Side-chain replacements in a nanobody against a HicB-like antitoxin

The target was a HicB-like antitoxin domain-containing protein from Methylomicrobium, possibly a single domain of it: MRYLAIIEPAHNGFTAYSPDLPVCSVNSLTEEKAAEALKEALKRHIKKMKQGGLETPQSYCKTTVIEITF

The starting binder was a nanobody of 124 residues: QVQLQESGGGLVQTGGSLRLSCKASGRTFSINLMAWSRQAPGKQREFVASILVRSGHTYYSGSVKGRFTVSRDNAKETVYLQMNDLKPEDSAVYYCAAVGIEYYGGESDLSIYWGRGTQVTVSS

Folding the sequences together gives this model.
Amino acid sequence: MRYLAIIEPAHNGFTAYSPDLPVCSVNSLTEEKAAEALKEALKRHIKKMKQGGLETPQSYCKTTVIEITF
Amino acid sequence: QVQLQESGGGLVQTGGSLRLSCKASGRTFSINLMAWSRQAPGKQREFVASILVRSGHTYYSGSVKGRFTVSRDNAKETVYLQMNDLKPEDSAVYYCAAVGIEYYGGESDLSIYWGRGTQVTVSS
């Protein structure tokens, strides 16, 4: 199971979330720690949803690079 | 605090259609995902369909894909389930669910809110 992760700079660290399942965001001092924290948070939340009788969406988000010329 | 109220259930013949509604009230701005599950007598509650509130992306169980459509009216805080080509095995109490997010000290926590359910009965 794979989800896209977005890691953004924030005050004194980084924020991470997944647009495929935007049910949480996390903050950490480094990009690596933010990605690790997001992974653990998503595992916990997916487990809670499944125990409640819900399924999570499959990953559907894609990335691309758009060049803008003026 | 989120409250959910389903409506639209009833009796329908095989091959027929029904549309369920679920209105959310209370602190609805925290809801990120809304879903439908169902439970037949003597069986476990099973997932039917979900929709992400922000993107509108939908997800379906294999048993209903192609026959059911989940949608949401953000202005009315209402999620719908259009059920077409209904079969006797679709008979169940249908429950609406909402998934909300709460933050605690830089960590998030997930809450699941459930409606009371609406009965759908599909006759042969």

Residues are numbered sequentially along each chain, without antibody numbering. Every structure and effect on binding here was predicted by computer, and none was measured.

The site on the target included helical residues Arg44, His45, Lys48, Met49 and Gly52, a loop around Pro22 to Ser25, and another loop from Gly53 to Tyr60. The binder's CDR3 lay against the helical part and the first loop, CDR2 reached Pro22, Pro57 and Tyr60, and framework and CDR3 residues met the target's Leu54. Each round made one replacement in the parent sequence, meaning the best binder so far.

The first round changed Leu110 to Tyr in CDR3. The leucine had rested against the target's Val23, His45, Lys48 and Met49, with a backbone hydrogen bond to Lys48. With this replacement, the binder was predicted to bind worse, and it was dropped. No reliable bound arrangement emerged, so contacts could not explain the loss, though the ring may have been too bulky.

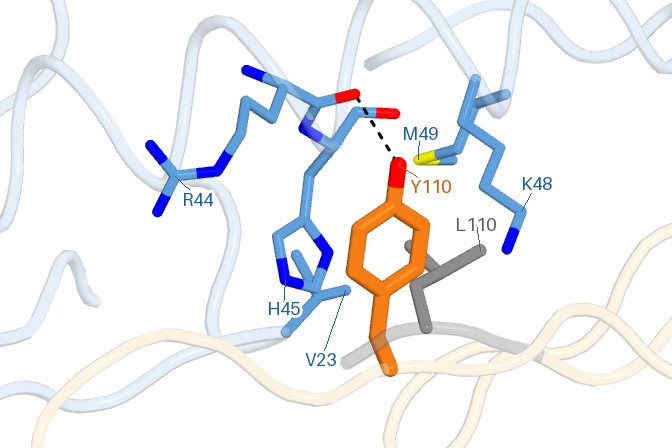
Leu110 to Tyr beside the target's His45, Lys48 and Met49, with the old side chain gray, the new one orange and target residues blue. Here and below, any dashes link polar atoms that lie close in one sampled model; the text counts only contacts that most of the models share.

Round two changed Ile101 to Leu, where CDR3 touched the target's Val23 and Cys24. The variant was predicted to associate about as readily as the parent, which was retained. Leucine kept Cys24 but lost Val23, and the binder's Leu33 left the target's Pro57. Either hydrophobic isomer apparently served here.

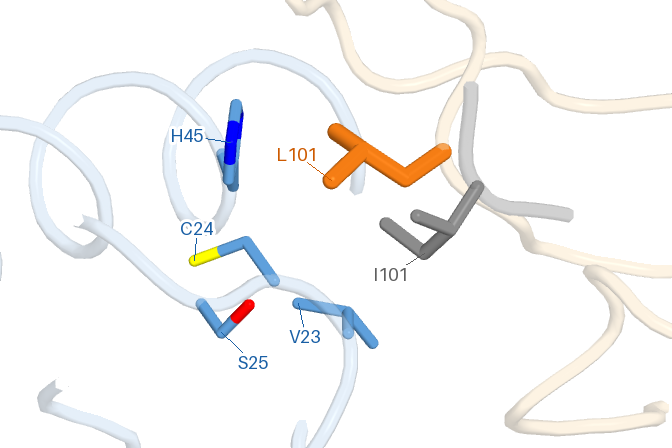
Ile101 to Leu, with the target's Val23, Cys24, Ser25 and His45.

Round three changed Ser55 to Val in CDR2, where the serine hydrogen-bonded to the target's Tyr60. Predicted binding was essentially no different, so the parent stood. Valine has no hydroxyl and only grazed Tyr60, suggesting that the bond contributed little.

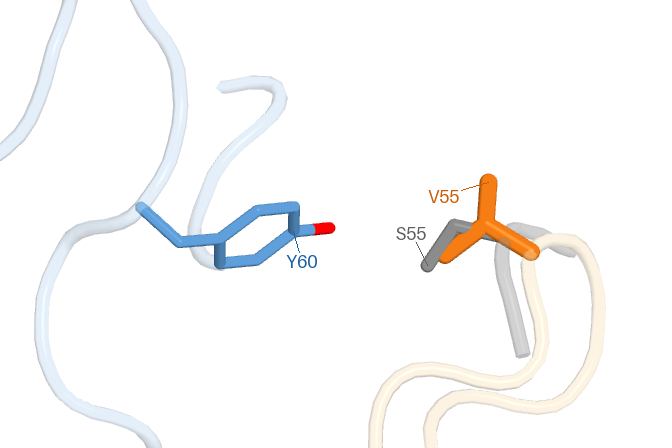
Ser55 to Val, with the target's Tyr60.

Nearby in CDR2, His57 lay against the same Tyr60. Following His57 to Leu in round four, the modelled complex was less stable, and histidine stayed. The variant could not be placed with confidence. A flat ring may suit the tyrosine better than a branched aliphatic group does.

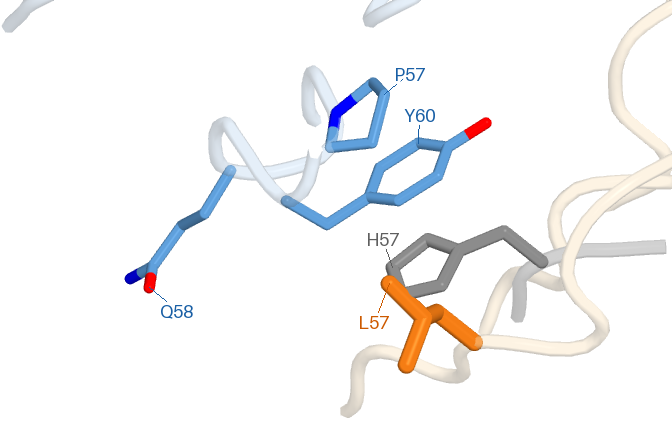
His57 to Leu, with the target's Pro57, Gln58 and Tyr60.

Round five changed Ala97 to Leu at the base of CDR3, where the methyl group touched the target's Leu54. The binder was then expected to bind far worse, and alanine was kept. No dependable model of the complex resulted. Plausibly, the space beside Leu54 could not take the extra carbons.

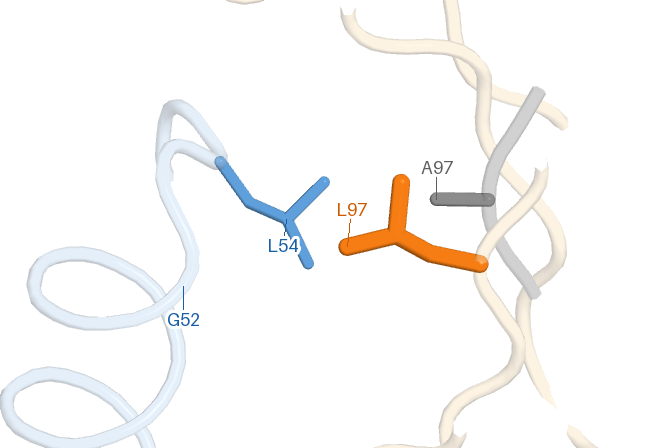
Ala97 to Leu, with the target's Gly52 and Leu54.

Round six changed Ala35 to Asn in CDR1, where alanine scarcely reached the target's Leu54. This variant was predicted to associate far more readily and became the parent sequence. Asparagine packed against Leu54, and other contacts shifted. The binder's Tyr59 gained packing and a hydrogen bond to the backbone at the target's Glu55, while its Tyr103 bonded to the backbone of the target's Ser25. Meanwhile, the binder's Leu33 and Leu52 left the target's Pro57, and its Ser37 lost a bond to the target's Gly53. The longer side chain probably filled a gap and reseated the binder.

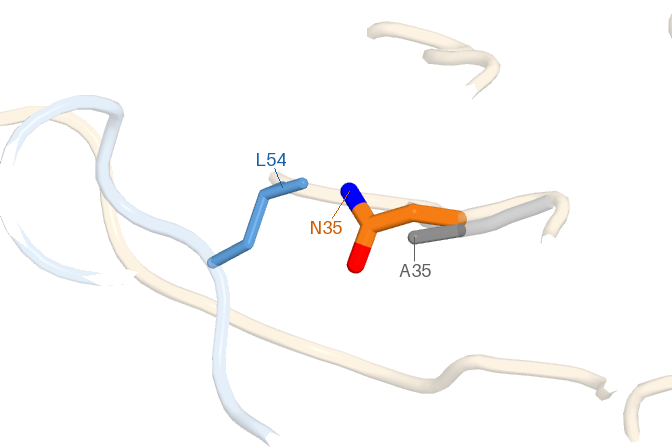
Ala35 to Asn, with the target's Leu54.

Round seven changed Tyr59 to Leu in CDR2. Besides its hydrogen bond, the tyrosine had lain along the target's Glu55, Thr56 and Pro57. The variant was a far weaker binder in the prediction and was discarded. Leucine still touched Glu55 and Thr56 but lost the bond and Pro57, so greasy contact alone seemed insufficient.

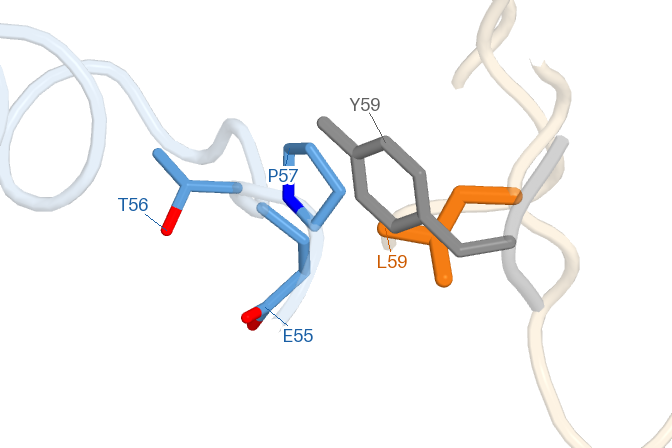
Tyr59 to Leu, with the target's Glu55, Thr56 and Pro57.

Round eight changed Asn35 to Trp, at the contact with the target's Leu54. Afterwards the computed complex was much less stable, and asparagine remained. The binding geometry was uncertain, but the results at this position suggested a limited space that alanine underfilled and tryptophan overfilled.

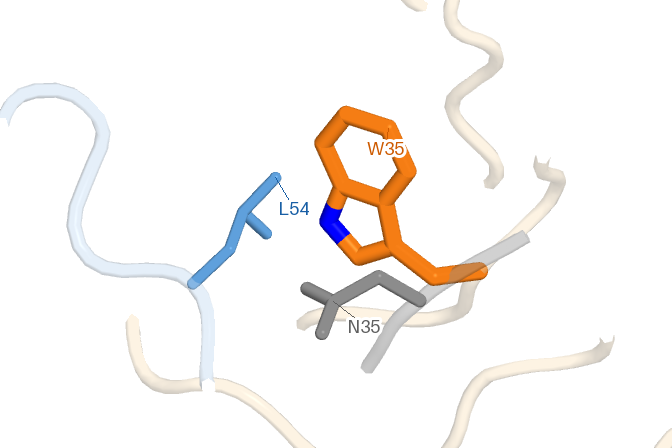
Asn35 to Trp, with the target's Leu54.

Round nine changed Tyr103 to Thr in CDR3, where tyrosine bonded to the backbone of the target's Ser25. The binder was predicted to bind about equally well, leaving the parent in place. Threonine made no consistent contact. The binder's Ile101 picked up the target's Cys24, while its Ser108 lost a hydrogen bond to the target's His45. The Ser25 bond appeared dispensable.

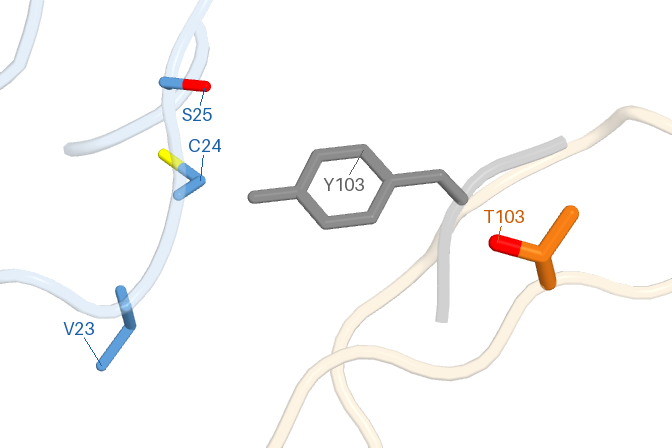
Tyr103 to Thr, with the target's Val23, Cys24 and Ser25.

Round ten changed Leu110 to Val. In this parent, the leucine contacted the target's His45, Lys48 and Met49 and retained its backbone bond to Lys48. The variant was predicted to associate far less readily and was set aside. Valine touched Arg44, His45 and Lys48 but lost Met49 and the bond. The salt bridge from the binder's Asp109 to Lys48 also went, as did the hydrogen bonds from its Tyr103 and Ser108, although CDR1 gained contacts with the target's Leu21 and Val23. With valine shorter and tyrosine bulkier, leucine seemed to have the size and shape to anchor CDR3.

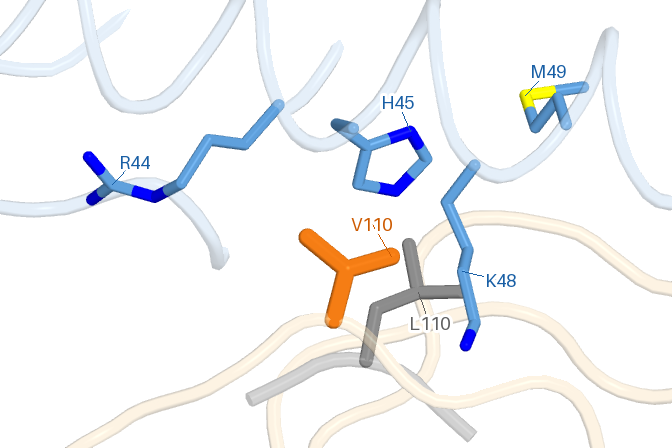
Leu110 to Val, with the target's Arg44, His45, Lys48 and Met49.

Round eleven changed Leu52 to Asn, where CDR2 rested on the target's Tyr60. The variant was computed to be a much weaker binder, so leucine stayed. No trustworthy placement was found. An amide was probably a poor substitute for a hydrophobic group against the aromatic ring.

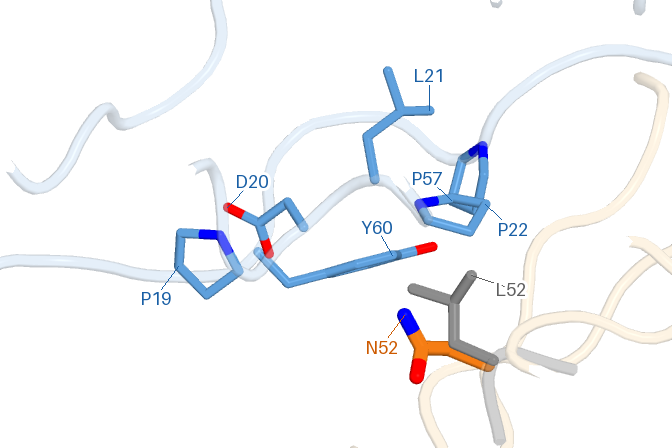
Leu52 to Asn, with target residues including Pro22, Pro57 and Tyr60.

In CDR3, Ser108 hydrogen-bonded to the target's His45. Following Ser108 to Thr in round twelve, the modelled complex was about equally stable, and the parent was unchanged. Threonine preserved the bond and added contact with the target's Cys24, while the binder's Tyr103 lost its bond to Ser25. The extra methyl group was apparently tolerated without net benefit.

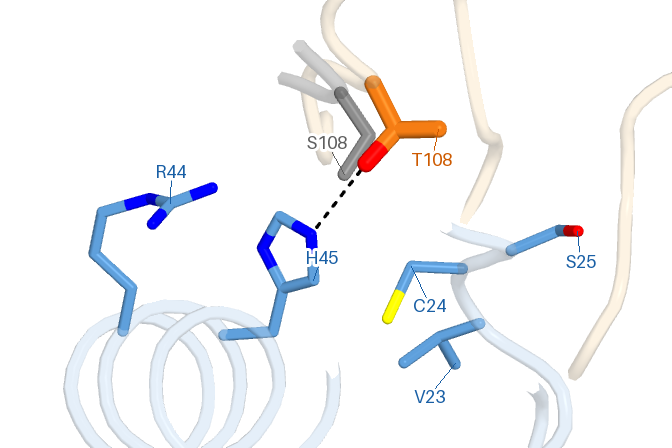
Ser108 to Thr, with target residues including Cys24, Arg44 and His45.

Round thirteen changed Tyr59 to Thr, replacing the ring that spanned the target's Glu55 to Pro57 and bonded to the Glu55 backbone. The binder was expected to bind far worse, and tyrosine was retained. Threonine only brushed Pro57, and the binder's Tyr103 lost its Ser25 bond. Since neither leucine nor a short hydroxyl side chain sufficed, the position probably needed tyrosine's combination of reach, ring and hydroxyl.

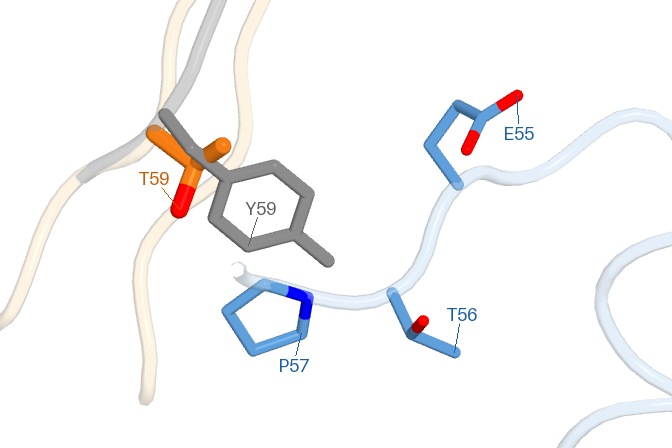
Tyr59 to Thr, with the target's Glu55, Thr56 and Pro57.

Round fourteen changed Asn32 to Arg in CDR1. The asparagine had touched the target's Val23 and bonded to the backbone of its Pro22. The variant was predicted to associate more readily and became the parent sequence, with Asn35 carried along. Arginine kept Val23, lost the bond and formed no salt bridge. The binder's Leu52 now reached the target's Pro22, and its Arg54 met the target's Tyr17, so the gain may have come indirectly through CDR2 packing.

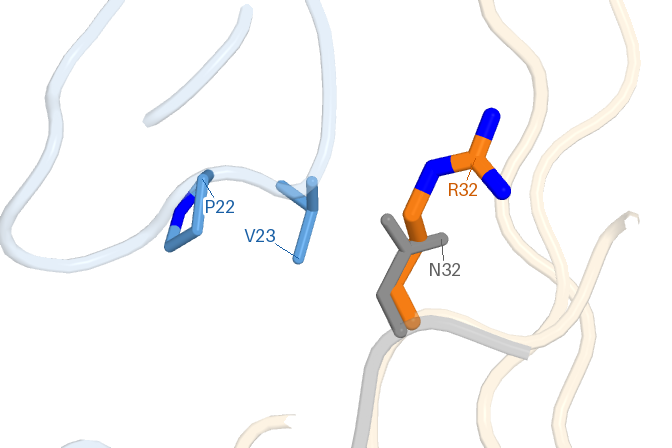
Asn32 to Arg, with the target's Pro22 and Val23.

Round fifteen changed the binder's Arg54 to Glu in CDR2. Arginine had packed against the target's Tyr17 and Pro22 and hydrogen-bonded to Tyr17. The variant's predicted binding was much the same, so arginine stayed. Glutamate had no persistent contact, implying that neither these interactions nor the charge mattered much, and that Arg54 was unlikely to explain the previous gain.

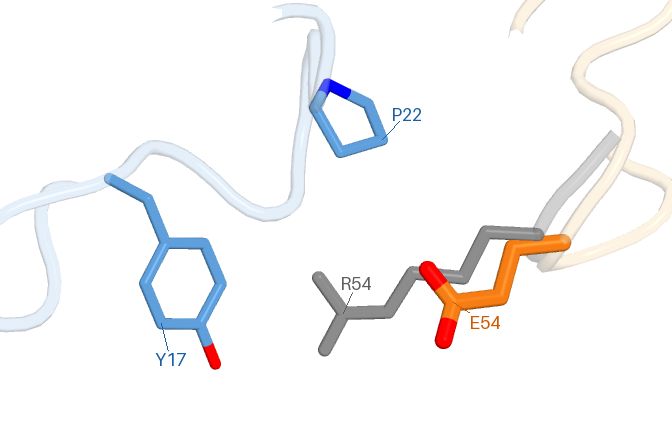
Arg54 to Glu, with the target's Tyr17 and Pro22.

Round sixteen changed Leu52 to Ile, where leucine now touched the target's Pro22 and Tyr60. Following this replacement, the computed complex was more stable, and it was kept. Isoleucine held both contacts and added the target's Pro57. Taken with the asparagine result, this suggested a hydrophobic recess that isoleucine's branching fitted better.

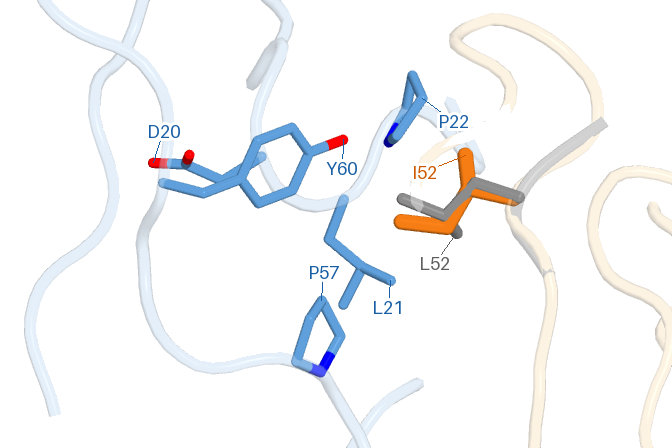
Leu52 to Ile, with target residues including Pro22, Pro57 and Tyr60.

The best design combined Ala35 to Asn, Asn32 to Arg and Leu52 to Ile. It had a confidently modelled interface and was predicted to bind far better than the starting nanobody.

Its sequence was: QVQLQESGGGLVQTGGSLRLSCKASGRTFSIRLMNWSRQAPGKQREFVASIIVRSGHTYYSGSVKGRFTVSRDNAKETVYLQMNDLKPEDSAVYYCAAVGIEYYGGESDLSIYWGRGTQVTVSS

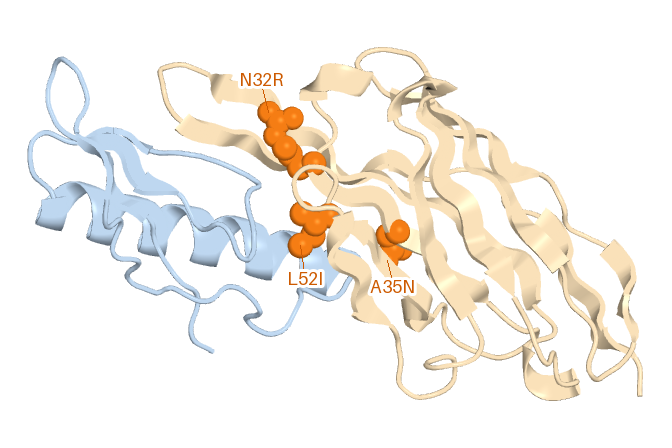
The whole final complex, with the target pale blue, the binder pale orange and the side chains that differ from the start as orange spheres.

Against this target, the predictions favored closely fitted side chains at a few binder positions. They preferred Leu110 against the target's His45, Lys48 and Met49, Tyr59 along its Glu55 to Pro57, Ile52 among its Pro22, Pro57 and Tyr60, and His57 against Tyr60. Around the target's Leu54, they favored a modest asparagine at binder position 35 and a small alanine at 97, while Arg32 was preferred beside the target's Val23. Binder positions 54, 55, 101, 103 and 108 tolerated the replacements tried, even where a hydrogen bond was lost. The changes to avoid, on these predictions, were excess bulk at 35, 97 or 110, a shorter side chain at 110, a polar amide at 52, and loss of the ring at 57 or 59.